Client: What surface does the nanobody cover on this target, a BPL/LPL catalytic domain-containing protein from Desulfovibrio?

Target sequence: MGRGQLRRQWVSPPGNVYASVVLPQPGPGWSELLPLLAGWCFSRALEGLGFPVRLKWPNDFLLYDRKVAGMLLEERGGRLVLGVGLNLASVPDPGSLRQGCAVPAGTLCADGPLPGPLSLWTALVNAVRKGYTDSSDVVDPSHFPSLVTERLAWMGRRVLVVDGEESAYPARIMGLSDRGGLLLERDGRTEVLFSGSVAPL

Starting nanobody: QVQLVESGGGLVQVGGSLRLSCVVSGSISRLISMGWYRQAPGKRREMVADILESGKTFYAGSVKGRFTISRDNAKKTSYLQMNNVKPEDTGVYYCRLITYQDYWGQGTQVTVSS

The two are predicted to dock like this:
């Protein structure tokens, strides 16, 4: 059964587009890597549509260092559901626009007119499902975090790590662990973060 | 309009060496992964080696220590040096380019004979 039978069309709030994609369970070895697999597929789909995003671990996508999309992968009743949000806010005031492709704060920008929300989501959903199947069938899970690292935002940079309520510290992003955690360098030591977020210093 | 052209396949004796090349043509901004896969008769296509934009390499366990992958970014070319080949290395070898989409070559036959 294809995802089109289970997919729902979302009417987004102003400036945003939301959708859910039902994904098949992947083969052995992928369970801890599912969020990365979804992120990699979504980032590639966006890049193929002209948006060269980078993955801000774990769930955000940056275009020119501004968040333009986010995702959340959930498992319900044995099914994987990928929720995705895409920021299509209105263009900024004309006095703040630059020539050519305007880059509004936190919204997508492309050469030429943006497609309507439904057309954009149809193309994205198709690309994500194809990329998900292609990746999970062919790529070795142990190899995959290194592939995702090539698309990771802020590689090698010092960032502010937020690891729980009122807990924040500086660290340098070093990549991804075999289990999909964020590798950090802090005080001369390597640490792995499996949940939390990162922000600029 | 991106094309991948493999060359260097053919017949090689057990214990011998062979070098495969894959040239990427067409307009493309990034060569994130340049890899080699193979398919033996009656088997699934499997990864042999991969080299990432960062220079990091991966090898299947069955070829580690015998095969070496490299890339020349200026020529948009990857190379697979196959040394000490074995009969189980026989198959069709495909190059794969990962960018914002996947590209595959048409394949080149490698046959290892005693």
């Amino acid at each position: 059964m294809g995802r089109g039978q289970l997919r729902r069309q979302w009417v987004s709030p102003p400036g945003n587009v939301y959708a859910s994609v039902v994904l098949p369970q992947p083969g052995p070895g992928w369970s801890e890597l599912l969020p990365l697999l979804a992120g990699w597929c979504f980032s590639r789909a966006l890049e193929g549509l002209g948006f060269p995003v980078r993955l801000k671990w774990p769930n955000d996508f940056l275009l020119y260092d501004r968040k333009v999309a986010g995702m959340l992968l959930e498992e319900r009743g044995g099914r994987l559901v990928l929720g995705v949000g895409l920021n299509l806010a209105s263009v900024p005031d004309p006095g703040s626009l630059r020539q050519g492709c305007a880059v509004p704060a936190g919204t997508l920008c492309a050469d030429g007119p943006l497609p309507g929300p439904l057309s954009l989501w149809t193309a994205l959903v198709n690309a994500v499902r194809k990329g998900y199947t292609d990746s999970s069938d062919v790529v070795d899970p142990s190899h995959f975090p290194s592939l995702v690292t090539e698309r990771l935002a802020w590689m090698g940079r010092r960032v502010l790590v937020v690891d729980g309520e009122e807990s924040a510290y500086p660290a340098r992003i070093m990549g991804l662990s075999d289990r999909g955690g964020l590798l950090l360098e802090r005080d001369g030591r390597t640490e792995v973060l499996f949940s939390g977020s990162v922000a600029p210093l | 309009q991106v094309q991948l052209v493999e060359s260097g396949g053919g017949l090689v004796q057990v214990g011998g060496s062979l070098r495969l090349s894959c040239v990427v043509s067409g307009s493309i901004s990034r060569l994130i992964s340049m890899g080699w896969y193979r398919q033996a008769p009656g088997k699934r296509r499997e990864m042999v080696a991969d080299i990432l934009e960062s220079g990091k390499t991966f090898y299947a366990g069955s070829v580690k220590g015998r095969f070496t992958i490299s890339r020349d970014n200026a020529k948009k070319t990857s190379y697979l040096q196959m040394n000490n080949v074995k009969p189980e290395d026989t198959g069709v070898y495909y190059c794969r380019l990962i960018t914002y989409q996947d590209y595959w070559g048409q394949g080149t036959q490698v046959t290892v004979s005693s």

Consultant: A mostly helical face, running from target W40 to G48 and from V138 to R151, where greasy side chains mix with charged ones. Numbering is sequential along each chain, with no antibody scheme. Every structure and effect here comes from computed models of the complex, and none is measured.

Client: In the binder's CDR2, F58 rests against target H143 and S146. Does the F58→I mutant retain less predicted affinity than the parent sequence?

Consultant: Yes, far less. No reliable pose emerges. A branched side chain may be a poor substitute for the flat ring.

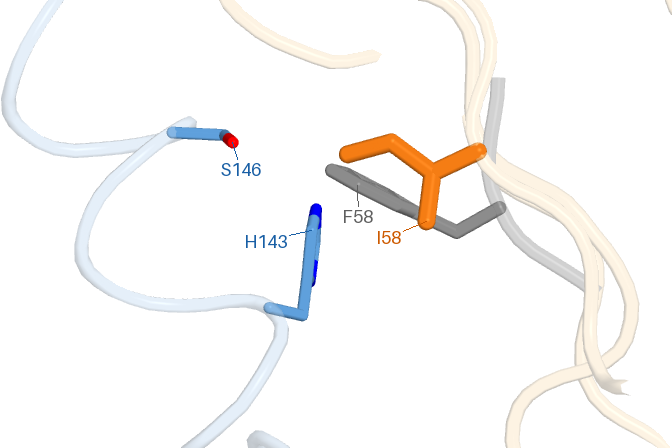
F58→I beside target H143 and S146, with the old side chain gray, the new one orange and target residues blue. Here and below, any dashes link polar atoms that lie close in one sampled model; a bond that most other predictions lack is treated as absent in the text.

Client: Rate F58→H, a different ring for that same contact: helps, hurts, or neutral?

Consultant: It hurts the prediction badly, leaving the binder's placement uncertain. In this sequence, a ring alone is apparently not enough.

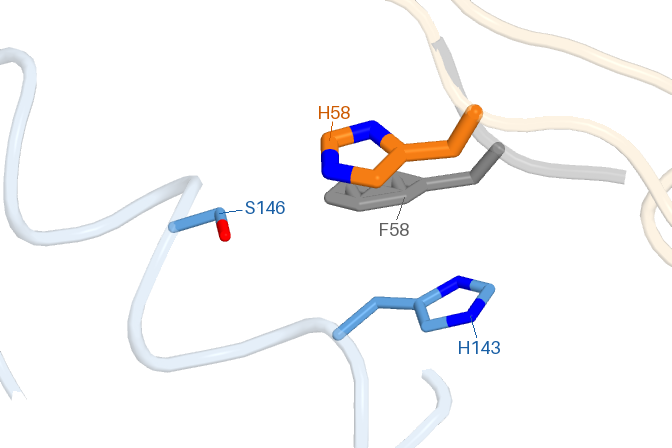
F58→H beside target H143 and S146.

Client: What does F58→Q, a flexible amide against target H143 and S146, do to affinity?

Consultant: It sharply reduces predicted affinity, again without a dependable pose. The starting sequence seems to rely on phenylalanine's packing.

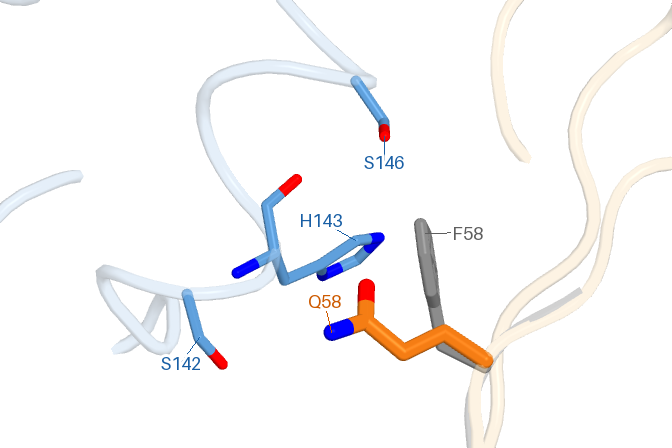
F58→Q, overlaid on the parent's pose, with target S142, H143 and S146.

Client: Q101 in CDR3 only grazes target R44. What's the binding verdict on Q101→I?

Consultant: Favorable: stronger predicted binding, so this becomes the parent sequence. Isoleucine also just grazes that arginine. Elsewhere, binder R30 trades a hydrogen bond to the target's E150 backbone for packing on target E47 and P52 and a salt bridge with E47. The benefit may therefore be indirect.

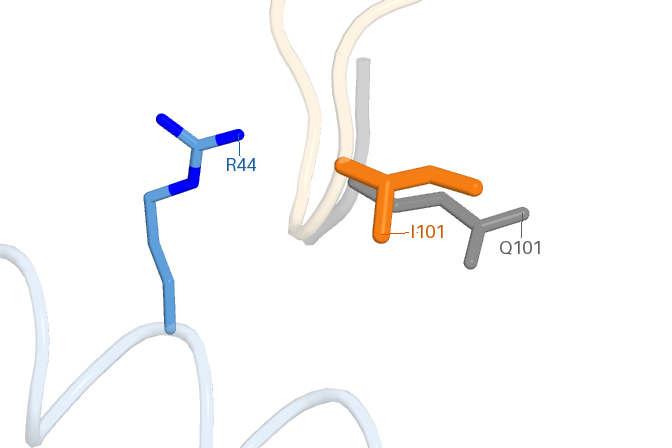
Q101→I near target R44.

Client: I32 in CDR1 lies against target W40, E150 and R151, and I98 in CDR3 against W40 and L147. Does a mutant with I32→S and I98→H retain less affinity?

Consultant: Yes, much less is predicted, and the model cannot settle on a pose. Making both residues polar probably strips the greasy cover from target W40, though I can't apportion the blame.

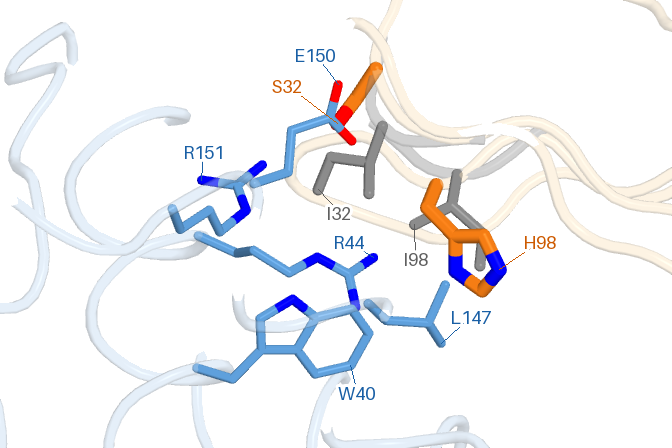
I32→S and I98→H with target W40, R44, L147, E150 and R151.

Client: L52 in CDR2 packs against target S146 and E150, while R96 in CDR3 brushes V138 and V139. How do you rate L52→I with R96→I?

Consultant: The pair hurts predicted binding severely, and no convincing pose remains. Either mutation could be responsible.

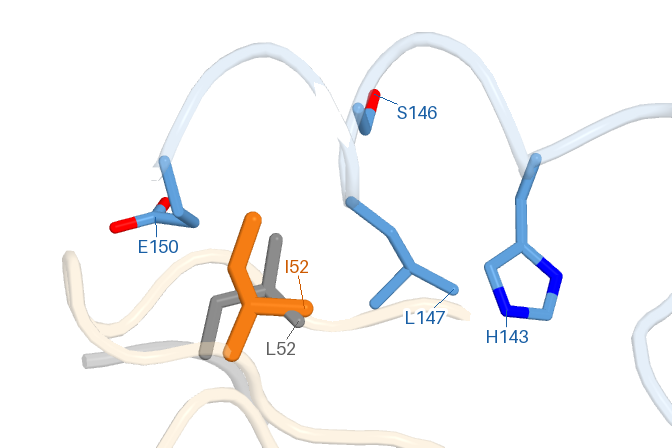
L52→I with target H143, S146, L147 and E150.

Client: What does R96→Y alone do, given arginine's light touch on those target valines?

Consultant: It raises predicted affinity and joins the parent sequence. Tyrosine packs against target V138, and a ring plausibly suits that nonpolar neighbor better than a charged group does.

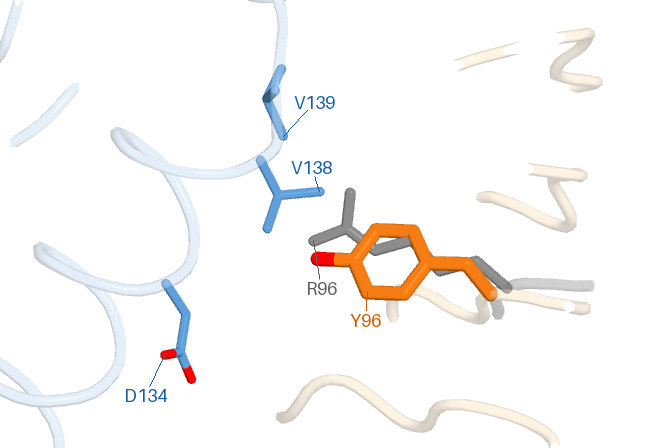
R96→Y with target D134, V138 and V139.

Client: Binder I101 skims target R44. What's the verdict on I101→F?

Consultant: Unfavorable: much weaker predicted binding. F101 gains a backbone hydrogen bond to target R44, but binder Y100 loses its own, and binder R30 regains its bond to the target's E150 backbone. The bulkier ring may shift how the loop sits.

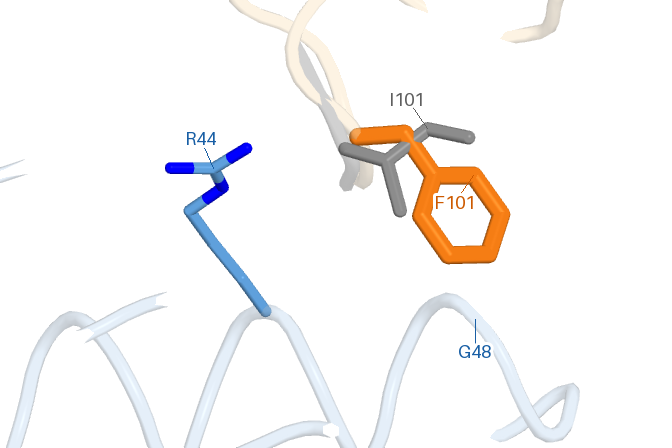
I101→F with target R44 and G48.

Client: T57 in CDR2 has no lasting contact with the target. Does the T57→I mutant retain less affinity?

Consultant: No, it is predicted to hold more, and the parent sequence takes it on. I57 makes no steady contact either, but the binder's own R44, in the framework, gains a hydrogen bond to the target's D137 backbone. The contacts don't show how the two are linked.

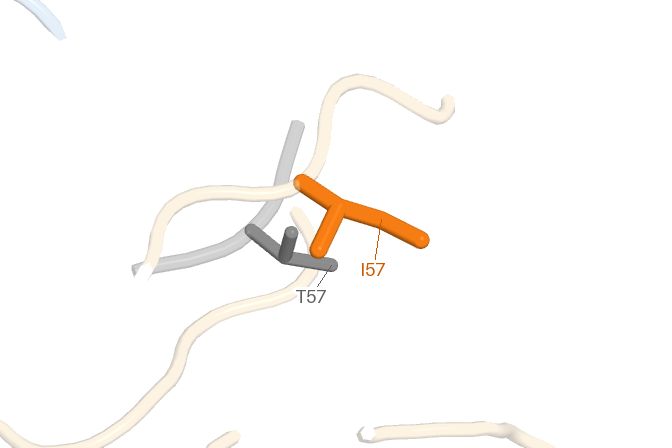
T57→I, with no target residue close enough to draw.

Client: Binder F58 still rests on target H143 and S146. Rate F58→H in this parent sequence.

Consultant: Neutral in the prediction, so phenylalanine stays. Histidine packs against target H143 and hydrogen-bonds to S146. The same mutation was very costly earlier, which suggests that the intervening changes make this position more forgiving.

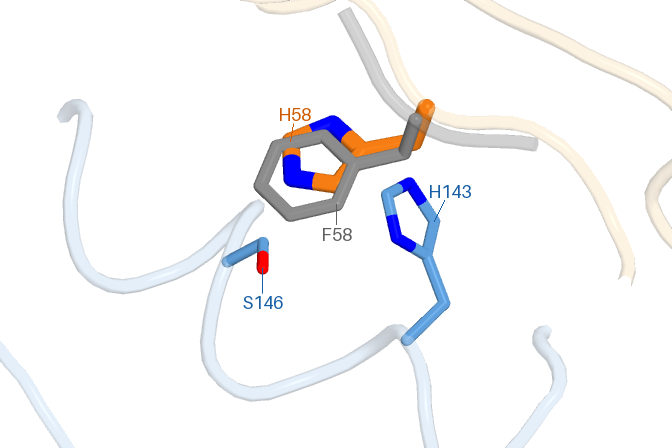
F58→H in the updated parent, with target H143 and S146.

Client: L31 in CDR1 hardly reaches target R151. What does L31→I do to affinity?

Consultant: It leaves predicted affinity about the same and isn't kept. Isoleucine's contact is just as faint. Binder R30 loses target E47 and P52 and lies near the like charges of R54 and R151, while binder Y100 gains packing on target R44. Those shifts may offset each other.

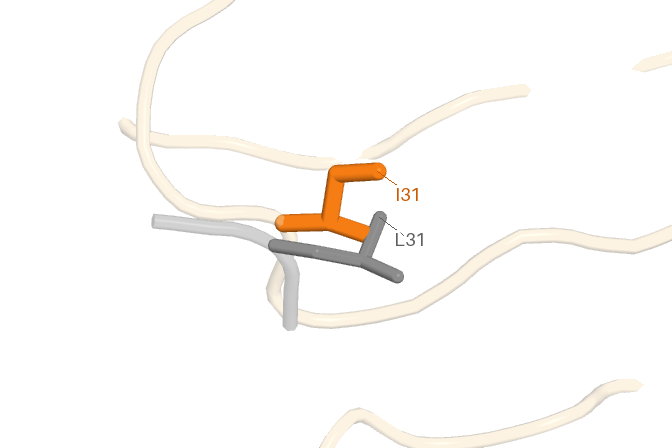
L31→I, with no target residue within drawing range.

Client: In CDR3, Y100 covers target E47 and G48 and bonds to R44 through its backbone, while I101 grazes R44. What's the verdict on Y100→G with I101→N?

Consultant: Unfavorable: weaker predicted binding. Both new residues make backbone hydrogen bonds to target R44, but the ring's packing is gone, as is the framework bond to target D137. Losing the ring is a plausible cause, though neither mutation is isolated.

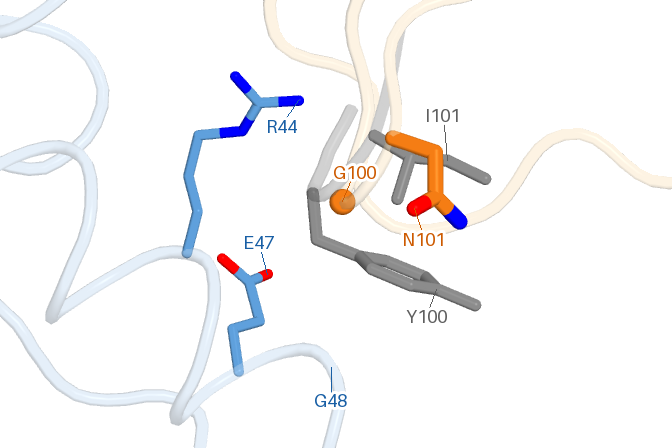
Y100→G and I101→N with target R44, E47 and G48.

Client: Binder I32 sits against target W40, E150 and R151. Does the I32→E mutant retain less affinity?

Consultant: Yes, the model gives it far less. That is despite a hydrogen bond to target W40, a salt bridge with R151 and packing on L147, E150 and R151. Burying a charge near target E150 probably costs more than these repay. Binder R30 also loses its contacts with target E47 and P52.

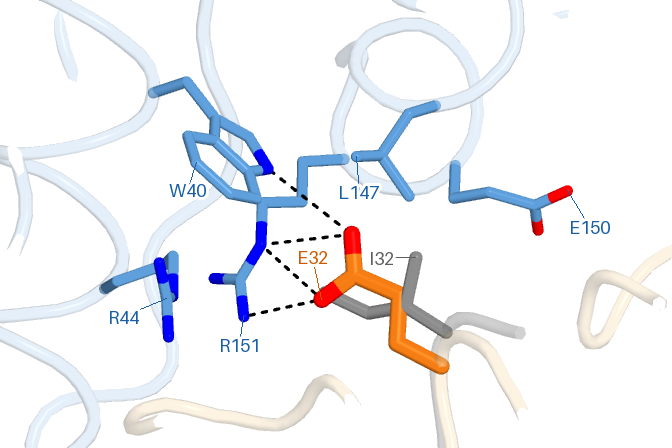
I32→E with target W40, R44, L147, E150 and R151.

Client: S54 in CDR2 hydrogen-bonds to target E150 through both backbone and side chain. Rate S54→G.

Consultant: It hurts predicted binding greatly. Glycine loses both bonds and scarcely meets E150. The hydroxyl probably anchors the glutamate, and glycine may also loosen the turn.

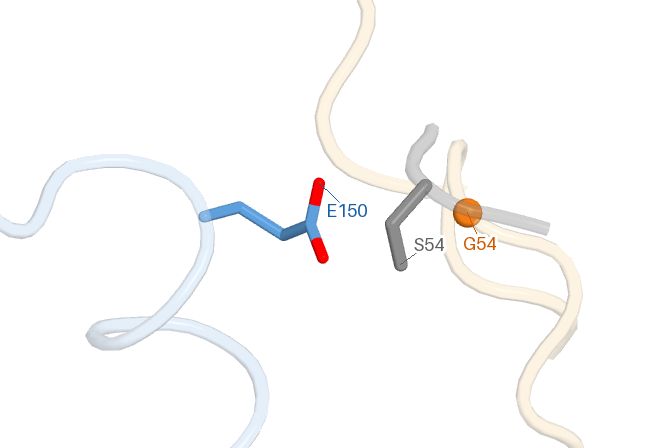
S54→G beside target E150.

Client: S29 in CDR1 makes no steady target contact, and F58 lies on target H143 and S146. What do S29→G and F58→H do together?

Consultant: They raise predicted affinity, and both enter the parent sequence. H58 packs on target H143, G29 has no steady contact, and binder R30 gains packing on target R151, despite lying near that positive charge and R54's. F58→H alone was neutral in the same parent, so the gain seems to need glycine, alone or in combination. It may let CDR1 settle differently.

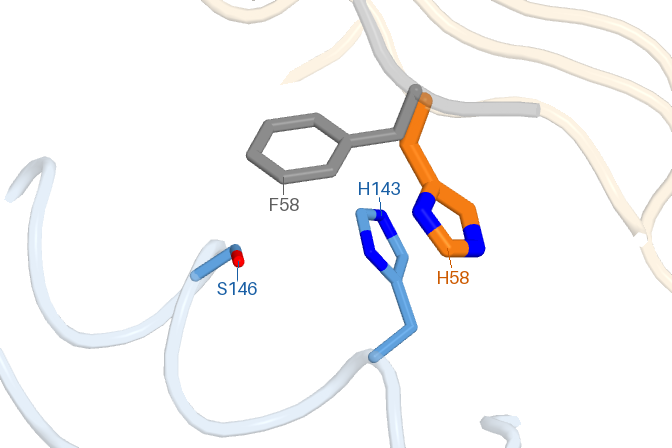
F58→H from the double mutant, with target H143 and S146.

Client: Binder R30 now packs on target E47 and R151, with a salt bridge to the first and a backbone hydrogen bond to the second. It also lies near target R54. What's the verdict on R30→S?

Consultant: Unfavorable: far weaker predicted binding, with no trustworthy pose. Serine would relieve the charge repulsion, but presumably lacks the reach. The salt bridge may not be the whole story, since the L31→I mutant lost it at no net cost.

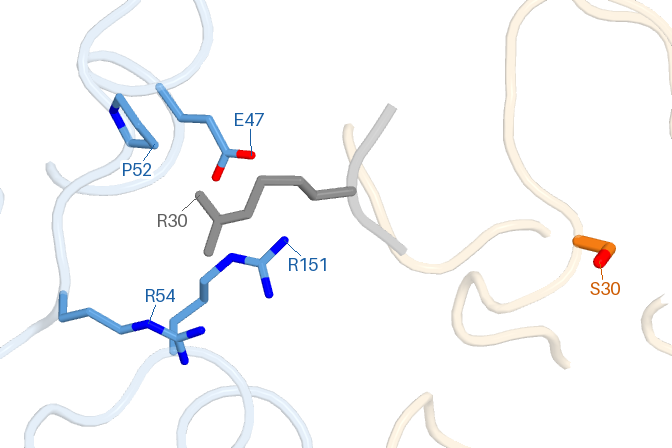
R30→S, overlaid on the parent's pose, with target E47, P52, R54 and R151.

Client: Binder L52 packs against target S146 and E150. Does a mutant with only L52→I retain less affinity?

Consultant: Yes, far less by prediction. Isoleucine touches target H143 and L147 as well, but binder E53 loses its backbone hydrogen bond to target E150, and binder D102 nears the like-charged target D134. Branching close to the backbone may disturb CDR2, outweighing the extra contact.

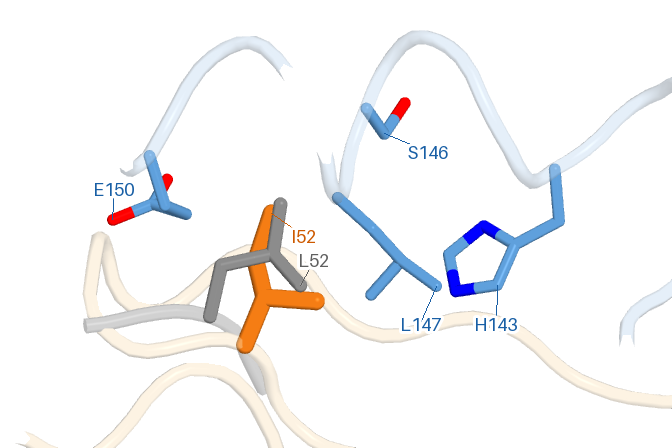
L52→I as a single mutation, with target H143, S146, L147 and E150.

Client: S33 in CDR1 lightly touches target L147. Rate S33→V.

Consultant: It hurts the prediction heavily, and the pose becomes unreliable. Valine might seem a good partner for leucine, but there may be no room for it.

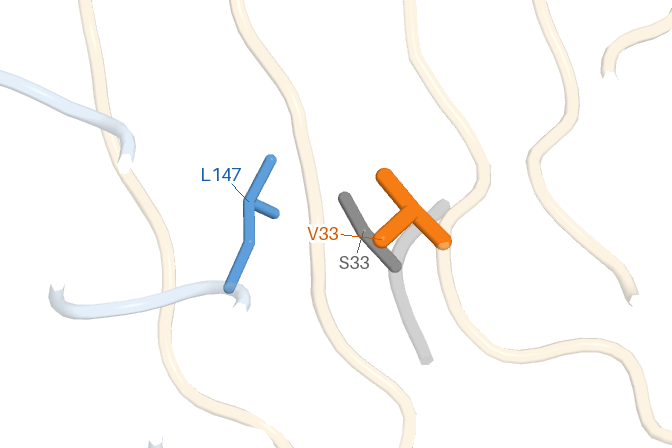
S33→V near target L147.

Client: Which design comes out best overall?

Consultant: The one carrying S29→G, T57→I, F58→H, R96→Y and Q101→I. It has a confidently modelled interface and far better predicted binding than the start.

Final sequence: QVQLVESGGGLVQVGGSLRLSCVVSGSIGRLISMGWYRQAPGKRREMVADILESGKIHYAGSVKGRFTISRDNAKKTSYLQMNNVKPEDTGVYYCYLITYIDYWGQGTQVTVSS

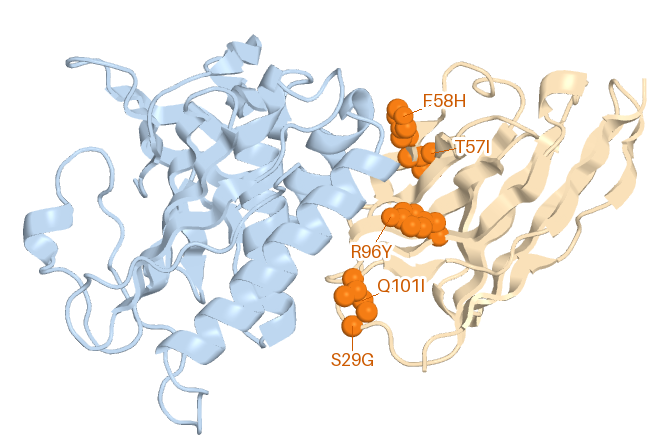
The whole final complex, with the target pale blue, the binder pale orange and side chains that differ from the start as orange spheres.

Client: So what does this target want from a binder?

Consultant: The predictions favor nonpolar side chains at binder 32 and 98 over target W40 and L147, with leucine at 52 and serine at 54 against target E150. They favor a long arginine at binder 30, reaching target E47 and R151, and a ring at 58 against target H143, with histidine tolerated only in the later backgrounds. In CDR3, Y100 covers target E47 and G48, while D102 and the backbones of T99 and Y100 hold target R44.

Around that core, the models prefer isoleucine at binder 57 and 101, tyrosine at 96, and glycine at 29 alongside H58, although none of those four positions makes a firm target contact in the final model. They disfavor a charge at binder 32, early branching at 33 or 52, trimming 30 or 54, and phenylalanine at 101.